Mutating a minibinder against integration host factor subunit beta

The target is the beta subunit of integration host factor, a bacterial protein that bends DNA.

Target sequence: MATITKKDLIDRIAERSMQKRTSVKRTIQQFLDEVTIELGQGNRLEFRDFGVFEIRERAPRVAQNPKTLEPVTVPAKRTIKFKMGRKMREALDAADAGTPIVQVRARLMERELSERD

Starting design: DEEDEEEEDLRELSAKLADLQRLRAFLEGEMREMRENGEEIDEELMDMYMNTMMMILIIMHFLNKQ

Predicted starting complex, target first:
Amino acid sequence: MATITKKDLIDRIAERSMQKRTSVKRTIQQFLDEVTIELGQGNRLEFRDFGVFEIRERAPRVAQNPKTLEPVTVPAKRTIKFKMGRKMREALDAADAGTPIVQVRARLMERELSERD
Amino acid sequence: DEEDEEEEDLRELSAKLADLQRLRAFLEGEMREMRENGEEIDEELMDMYMNTMMMILIIMHFLNKQ
């Protein structure tokens, strides 16, 4: 139930990979910079089985400046959209249902074999 | 209405983040119990956990840029 921060995640990654925290922080920041560059170019970022990130653009439009009443062009606005992949969605469903992790692992293994067909 | 669209976009992303945080917490709890019981955490479970954290980092990065 606790909110976890970027710092907390970096600390956990460093601990589990047995790397220096500063090295992990730099790697994570460079990774996020690369993600920003790719999405900014309009590319979609796909993490097979886990999820897809893509840019959602809203069209430019003409609005009225509420102070001057002059027409103003509102530029296209970009936001990020995430679609959860099958593996991750199934794990989330199991977590929400309180299903023991051994059952989740069995389903994930069985699902992966089926997708090889 | 453009204000509703922007608010809806942010709400959708925040809802996805909340989902991922719930999954992260669940996986952490399960892995903690496995370690307390002397069980090894297999590669598939660790892969799920690390990818969950990665998705969280990406989403938090973009939400913090708002």
């Amino acid at each position: 139930m606790a909110t976890i921060t970027k710092k907390d995640l970096i600390d956990r990654i460093a601990e589990r990979s047995m790397q220096k925290r500063t090295s992990v922080k730099r790697t994570i920041q460079q990774f996020l910079d690369e993600v920003t560059i790719e999405l900014g170019q309009g590319n979609r970022l796909e993490f097979r089985d886990f999820g897809v990130f893509e840019i959602r653009e809203r069209a430019p439009r003409v609005a009225q400046n509420p102070k001057t009443l002059e027409p103003v062009t509102v530029p296209a606005k970009r936001t990020i959209k995430f679609k959860m992949g099958r593996k991750m969605r199934e794990a989330l469903d199991a977590a929400d249902a309180g299903t023991p992790i051994v059952q989740v692992r069995a389903r994930l293994m069985e699902r992966e074999l089926s997708e090889r067909d | 209405d453009e204000e509703d669209e922007e608010e809806e976009d942010l709400r959708e992303l925040s809802a996805k983040l909340a989902d991922l945080q719930r999954l992260r917490a669940f996986l952490e709890g399960e892995m903690r119990e496995m370690r307390e019981n002397g069980e090894e955490i297999d590669e598939e479970l660790m892969d799920m956990y690390m990818n969950t954290m990665m998705m969280i980092l990406i989403i938090m990065h973009f939400l913090n840029k708002q």

The target's site combines strand residues, including Phe47, Phe50, Phe53 and Phe82, with hydrophobic helix surfaces and scattered arginines and lysines. The binder has 66 residues and two helices. All structures here are modeled, so every effect on binding is a prediction rather than a measurement. Replacements are always in the binder, and each mutant is compared with the working design, the best so far.

The first mutant is L20I+L23A+D47E. Binder Leu20 rests on target Phe82, Met84 and Met88, Leu23 on Met88, Ala91 and Leu92, and Asp47 grazes Phe50. The combination is predicted to be strongly unfavorable for binding. No reliable complex emerges. Reshaping one leucine and shortening its neighbor may leave their hydrophobic patch poorly covered.

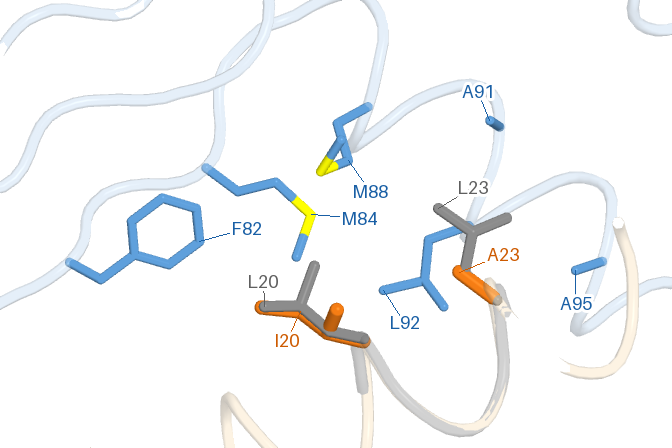
L23A and L20I overlaid on the working design's pose near target Phe82, Met88 and Leu92, with old side chains gray, new ones orange and target residues blue. Here and below, any dashes link polar atoms that lie close in one sampled model; some don't hold up in repeat predictions, and the text doesn't count them.

In E2Y+L23N+F26Y+I58A, binder Glu2 starts out paired with target Arg61 and Leu23 against Leu92 and its neighbors. Binder Phe26 lies on target Ala95 and Ile101, and Ile58 among Phe31, Val35, Phe47 and Phe53. Our model suggests that this set greatly hinders recognition of the target. The binder has no dependable placement. A polar asparagine and a small alanine in hydrophobic surroundings are both plausible causes.

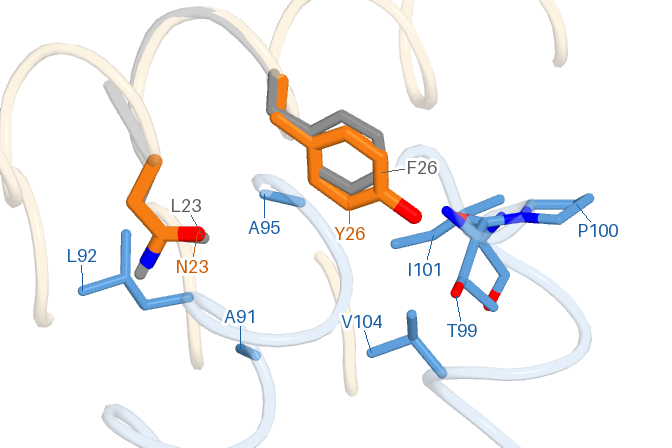
F26Y and L23N overlaid on the working design's pose near target Leu92, Ala95 and Ile101.

F26Y+M53L+M55F+I59V alters binder Phe26 again, along with Met53, which touches target Leu9 and Ile13. Binder Met55 meets target Phe47, Phe53, Phe82 and Met88, and Ile59 meets Phe53 and Phe82. Where these replacements are made, predicted affinity falls sharply. All remain largely hydrophobic, and without a trustworthy structure the cause is unclear.

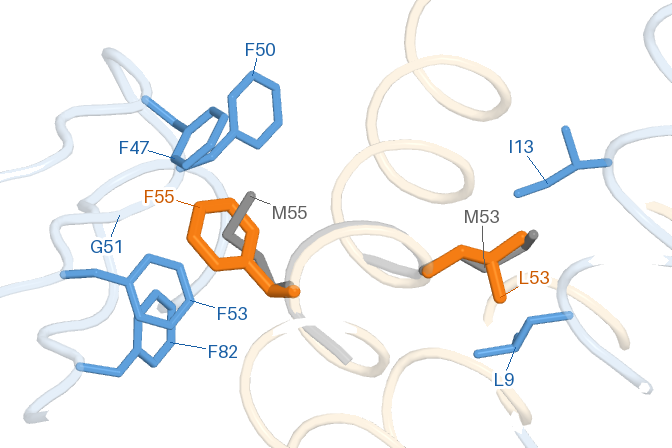
M55F and M53L overlaid on the working design's pose near target Leu9, Ile13, Phe47 and Phe53.

Next is E5Q+D42N+M46R. Binder Glu5 leans on target Arg58, Asp42 forms a salt bridge with Arg105, and Met46 has no consistent partner. The set is predicted to be neutral for binding and is not kept. Both new amides only brush those arginines, and binder Arg46 also lacks a partner. The Arg105 salt bridge seems dispensable here.

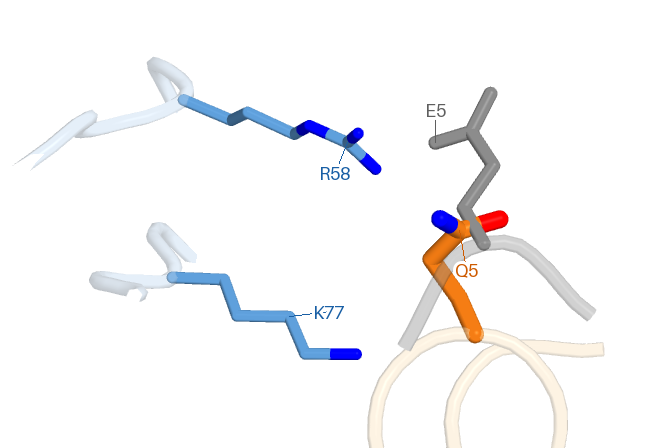
E5Q beside target Arg58 and Lys77.

E44D+N51T+M53L+M55F revisits binder Met53 and Met55 on their hydrophobic patches, adding Glu44, which skims target Met109, and Asn51, which lies on Phe50. Our model suggests that the set severely hinders recognition. No credible complex forms. M53L and M55F have now appeared together in two poor mutants, but neither has been tested apart.

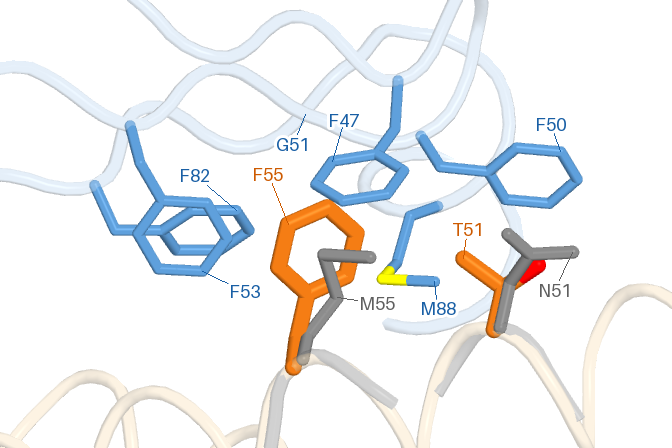
M55F and N51T overlaid on the working design's pose near target Phe50, Phe53 and Met88.

In E6Q+R24N+M54L+K65E, binder Glu6 initially pairs with target Lys77, while Arg24 touches Ile4, bonds to the Ala2 backbone and sits near like-charged Arg12. Binder Met54 contacts target Phe31 and Phe47, and Lys65 grazes Thr36. With these replacements, predicted affinity is about preserved, and the working design stays. Binder Gln6 hydrogen-bonds to target Lys77, Leu54 keeps Phe31, and Asn24 and Glu65 touch little or nothing. Relief of charge repulsion may offset the lost contacts.

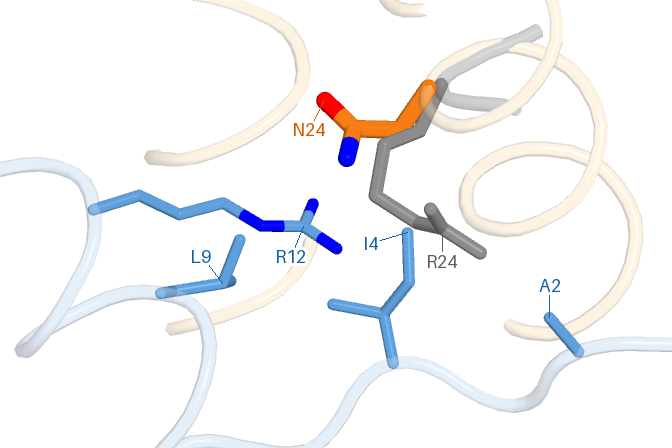
R24N near target Ala2, Ile4, Leu9 and Arg12.

E6D+D19A+M55A+H61Y changes binder Glu6, paired with target Lys77, Asp19 on Leu92, and Met55 among the phenylalanines. Binder His61 rests on target Leu32 and hydrogen-bonds to Thr36. This set is predicted to be unfavorable for binding. Binder Asp6 pairs with target Arg58 and Ala19 retains Leu92, but Ala55 reaches only Phe53 and Tyr61 hardly meets Thr36. New salt bridges elsewhere apparently cannot make up for the thinner packing.

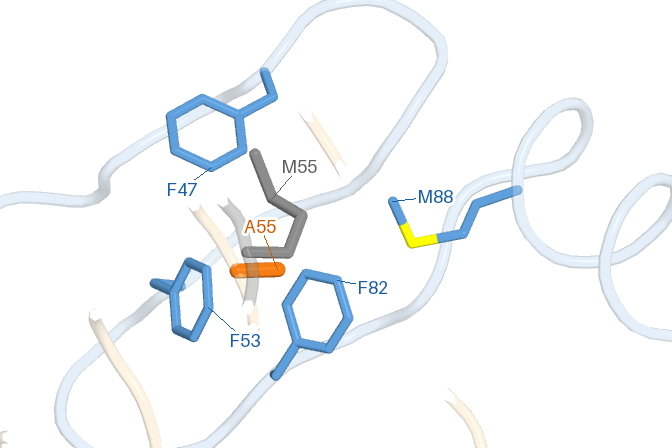
M55A among target Phe47, Phe53, Phe82 and Met88.

K16Q+L45V+N51T+M55F involves binder Lys16 on target Phe82, Leu45 on Ile101, Asn51 on Phe50, and Met55 in the aromatic pocket. Our model suggests that it enhances recognition, and all four replacements enter the working design. Binder Gln16 hydrogen-bonds to the target Phe82 backbone, Val45 keeps Ile101, and Thr51 adds Met88. Binder Phe55 retains the methionine's partners and also reaches target Phe50 and Gly51.

A ring filling this pocket is a likely benefit, though credit belongs to the set. N51T and M55F fared badly alongside E44D and M53L, so their context matters.

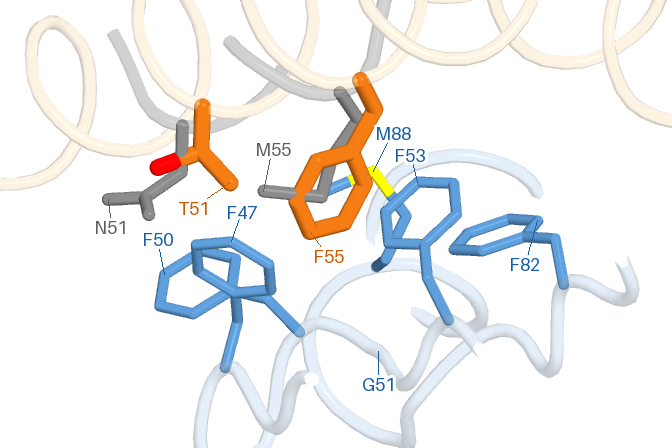
M55F and N51T among target Phe47, Phe50, Gly51, Phe53, Phe82 and Met88.

In D1G+T51V+I59V, binder Asp1 begins in faint contact with target Arg61, Thr51 on Phe50 and Met88, and Ile59 on Phe53 and Phe82. Where these changes are made, computed affinity holds roughly level, and they are not adopted. Binder Val51 keeps both partners, suggesting that threonine's shape matters more than its hydroxyl. The shorter Val59 loses target Phe82 at no evident net cost.

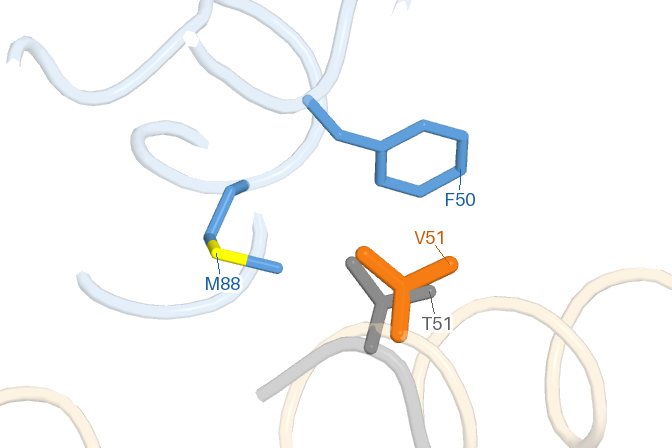
T51V beside target Phe50 and Met88.

D9F+M31D+E44R+I59M replaces binder Asp9, which pairs with target Arg58 and hydrogen-bonds to Thr79, and Met31, which lies on Arg16. Binder Glu44 pairs with target Lys87 and touches Arg105 and Met109, while Ile59 sits on Phe53 and Phe82. The set is predicted to be highly unfavorable for binding. The model finds no convincing arrangement. Removing one acid and reversing another's charge, both beside basic target residues, may be responsible.

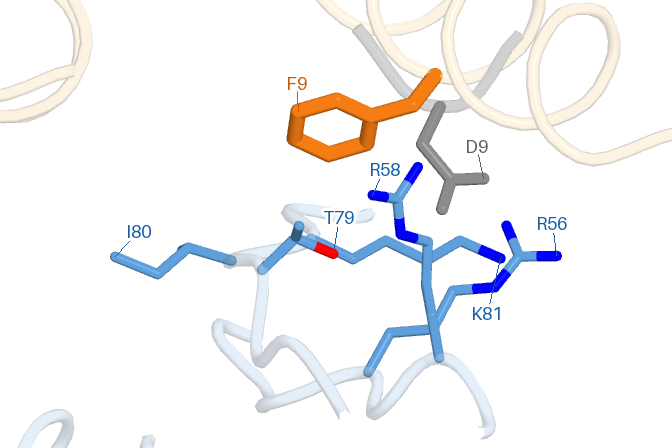
D9F overlaid on the working design's pose near target Arg56, Arg58 and Thr79.

For E3W+E5D+T52I+M60F, binder Glu3 has no regular partner, Glu5 pairs with target Arg58, Thr52 grazes Met88, and Met60 grazes Ile4. Our model suggests that the set hinders recognition. Binder Trp3 gains target Pro66, Asp5 keeps Arg58, Ile52 meets Met88, and Phe60 covers Ile4, Thr5 and Leu9. However, binder Leu20, Phe26 and Ile59 lose target Met88, Ala94 and Phe82, respectively. The added bulk may displace more useful packing.

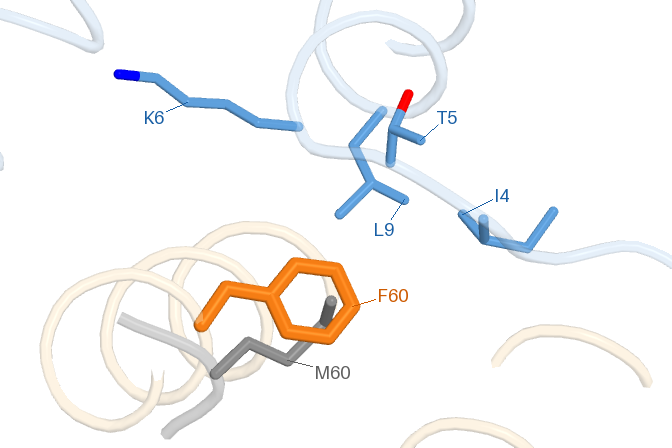
M60F beside target Ile4, Thr5, Lys6 and Leu9.

E6L+F26Y+M54L changes binder Glu6, paired with target Lys77, Phe26, lying on Ala94, Ala95 and Ile101, and Met54, against Phe31. Where these replacements are made, predicted affinity climbs, and all three join the working design. Binder Tyr26 keeps the ring's packing and adds hydrogen bonds to the backbone of target Thr99 and Ile101. Binder Leu54 stays on target Phe31, Ile58 regains Phe47, and Leu6 gives up the salt bridge.

The tyrosine hydroxyl plausibly helps by tying down the target's loop. It is not tested alone, however, and F26Y also appeared in two poor mutants with other replacements.

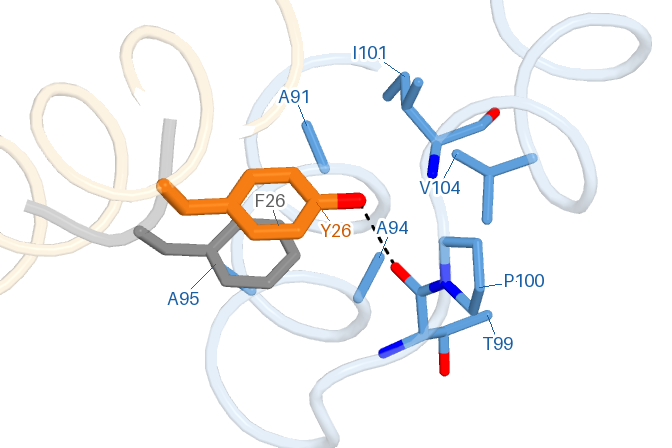
F26Y near target Ala94, Ala95, Thr99 and Ile101.

In E2Q+E28D+L54Q+H61R, binder Glu2 starts by brushing target Arg58 and Arg61, Glu28 pairs with Arg12, Leu54 touches Phe31, and His61 meets Leu32 and Thr36. The set is predicted to be very unfavorable for binding. Its placement is unreliable. Glutamine may be too polar for a position where methionine and leucine both serve, and arginine may fit poorly in the histidine's place.

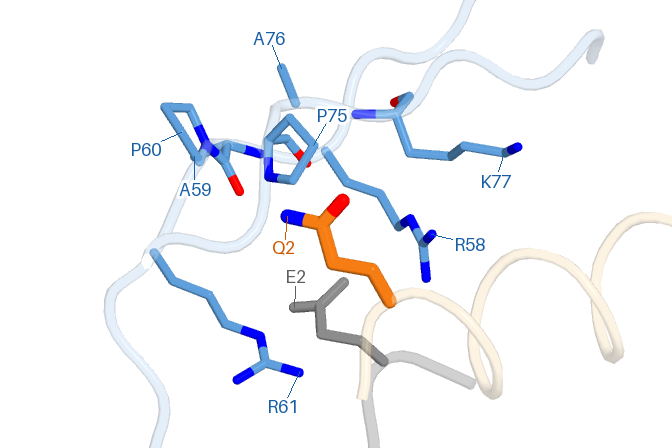
E2Q overlaid on the working design's pose near target Arg58, Arg61 and Lys77.

Y26G+D42A+F55Y+L57K alters binder Tyr26 at the target's loop, Asp42 at Arg105, Phe55 in the aromatic pocket, and Leu57 against Lys6, Leu9 and Ile28. Our model suggests that it badly hinders recognition. No dependable structure results. Glycine removes the ring and tends to weaken helices, while lysine brings charge to a mostly hydrophobic patch beside another lysine. Either could contribute.

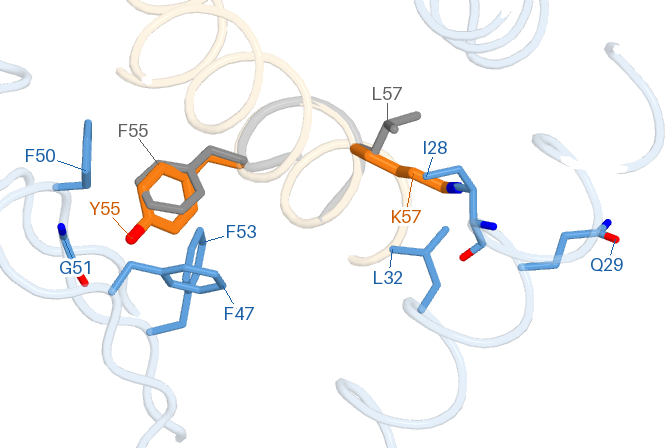
F55Y and L57K overlaid on the working design's pose near target Ile28, Leu32, Phe47 and Phe53.

D42E+M53L+K65Q concerns binder Asp42, paired with target Arg105, Met53, on Leu9 and Ile13, and Lys65, just reaching Thr36. With these changes, modeled affinity is essentially preserved, and the working design stands. Binder Glu42 maintains the salt bridge, Leu53 keeps only target Ile13, and Gln65 has no partner. Leucine at 53 can evidently coexist with binder Phe55, so that pairing alone does not explain the earlier losses.

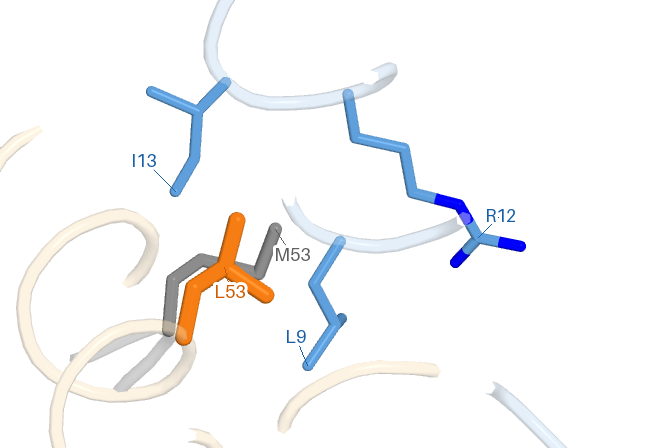
M53L beside target Leu9, Arg12 and Ile13.

In D1L+R24Q+Y26L+F55Y, binder Asp1 initially grazes target Arg61, Arg24 sits near Arg12, Tyr26 bonds to the loop backbone, and Phe55 fills the pocket. The set is predicted to be strongly unfavorable for binding. Binder Leu1 and Gln24 touch little or nothing, and Leu26 keeps only target Ala95. Binder Tyr55 retains the pocket contacts and bonds to the target Gly51 backbone. Losing the hold on the loop is a likely cost, though the extra hydroxyl in the pocket could also be a burden.

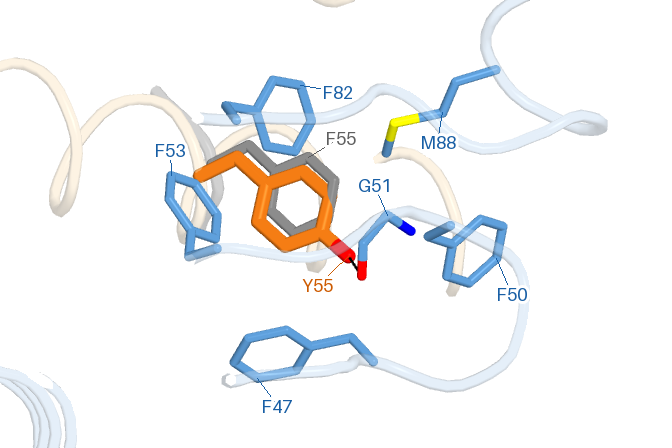
F55Y among target Phe47, Phe50, Gly51, Phe53 and Phe82.

E3G+Y49R+T51P replaces the unpartnered binder Glu3, Tyr49 on target Arg16, and Thr51 on Phe50 and Met88. Our model suggests that it greatly hinders recognition. The complex cannot be modeled with confidence. Proline probably disrupts the second helix, and the new arginine may repel target Arg16.

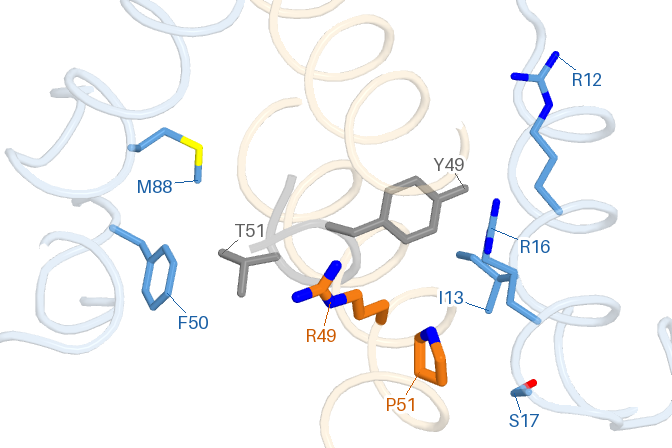
T51P and Y49R overlaid on the working design's pose near target Arg16, Phe50 and Met88.

R24E+F55L+I56A changes binder Arg24 near target Arg12, Phe55 in the pocket, and Ile56 on Leu9. Where this set is made, predicted affinity slips. Binder Glu24 pairs with target Arg12, but Glu28 loses that same partner, so the salt bridge merely moves. Binder Leu55 gives up target Phe50, Gly51 and Met88, and Ala56 scarcely reaches Leu9. The smaller side chains probably leave these surfaces underfilled.

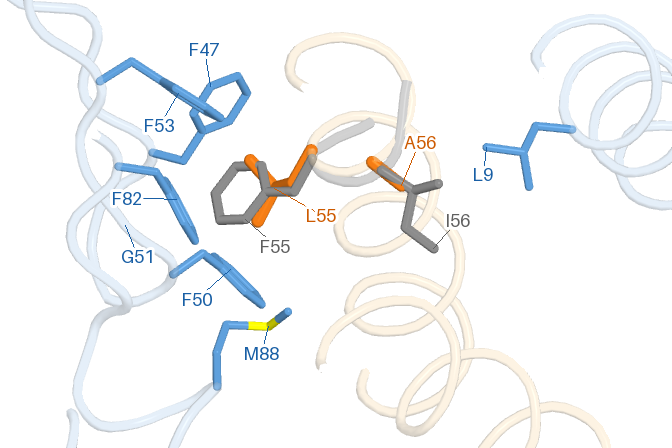
F55L and I56A near target Leu9, Phe47, Phe50, Phe53 and Met88.

In L23F+I59D+H61F+K65R, binder Leu23 starts on target Ala91 and Leu92, Ile59 on Phe53 and Phe82, His61 on Leu32 and Thr36, and Lys65 at the edge of Thr36. The set is predicted to be highly unfavorable for binding. No reliable complex is found. Burying an aspartate against phenylalanines is the most obvious suspect, though the new rings may also fit poorly.

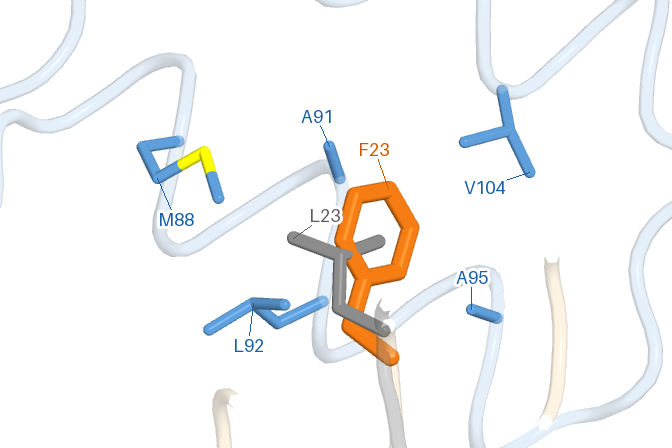
L23F overlaid on the working design's pose near target Met88, Ala91 and Leu92.

The best design overall carries E6L+K16Q+F26Y+L45V+N51T+M54L+M55F. It is predicted to bind better than the starting design, with a confidently modeled interface.

Final design: DEEDELEEDLRELSAQLADLQRLRAYLEGEMREMRENGEEIDEEVMDMYMTTMLFILIIMHFLNKQ

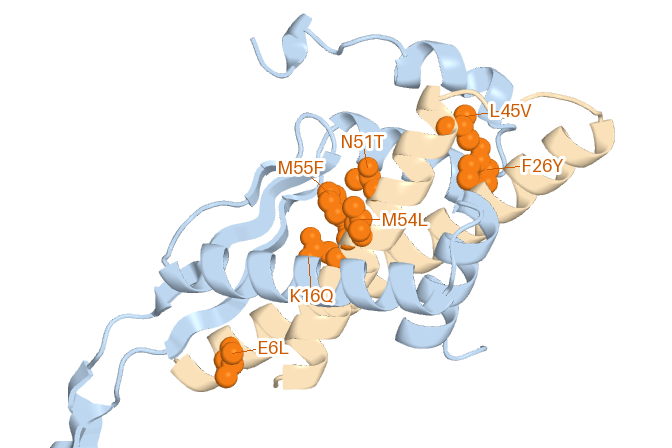
The final complex, with the target pale blue, the binder pale orange and side chains that differ from the start as orange spheres.

The predictions favor a hydrophobic second helix centered on binder Phe55, which fills the pocket lined by target Phe47, Phe50, Phe53 and Phe82. Around it, they favor leucine or methionine at binder positions 53 and 54, threonine or valine at 51, and aliphatic side chains from 56 to 59. Binder His61 and Phe62 extend this face toward target Thr36.

On the first helix, the favored design keeps binder Leu20 and Leu23 against target Met88, Ala91 and Leu92, and uses Gln16 and Tyr26 to hydrogen-bond to the target's backbone. Acids suit the basic rim, although the salt bridges from binder positions 6 and 42 appear expendable.

The predictions disfavor mutants that shrink the central hydrophobic residues, put charge or proline among them, lose the ring at 26, or add bulk at the margins while disturbing existing packing. Because every mutant combines replacements, each preference for a single position remains an inference.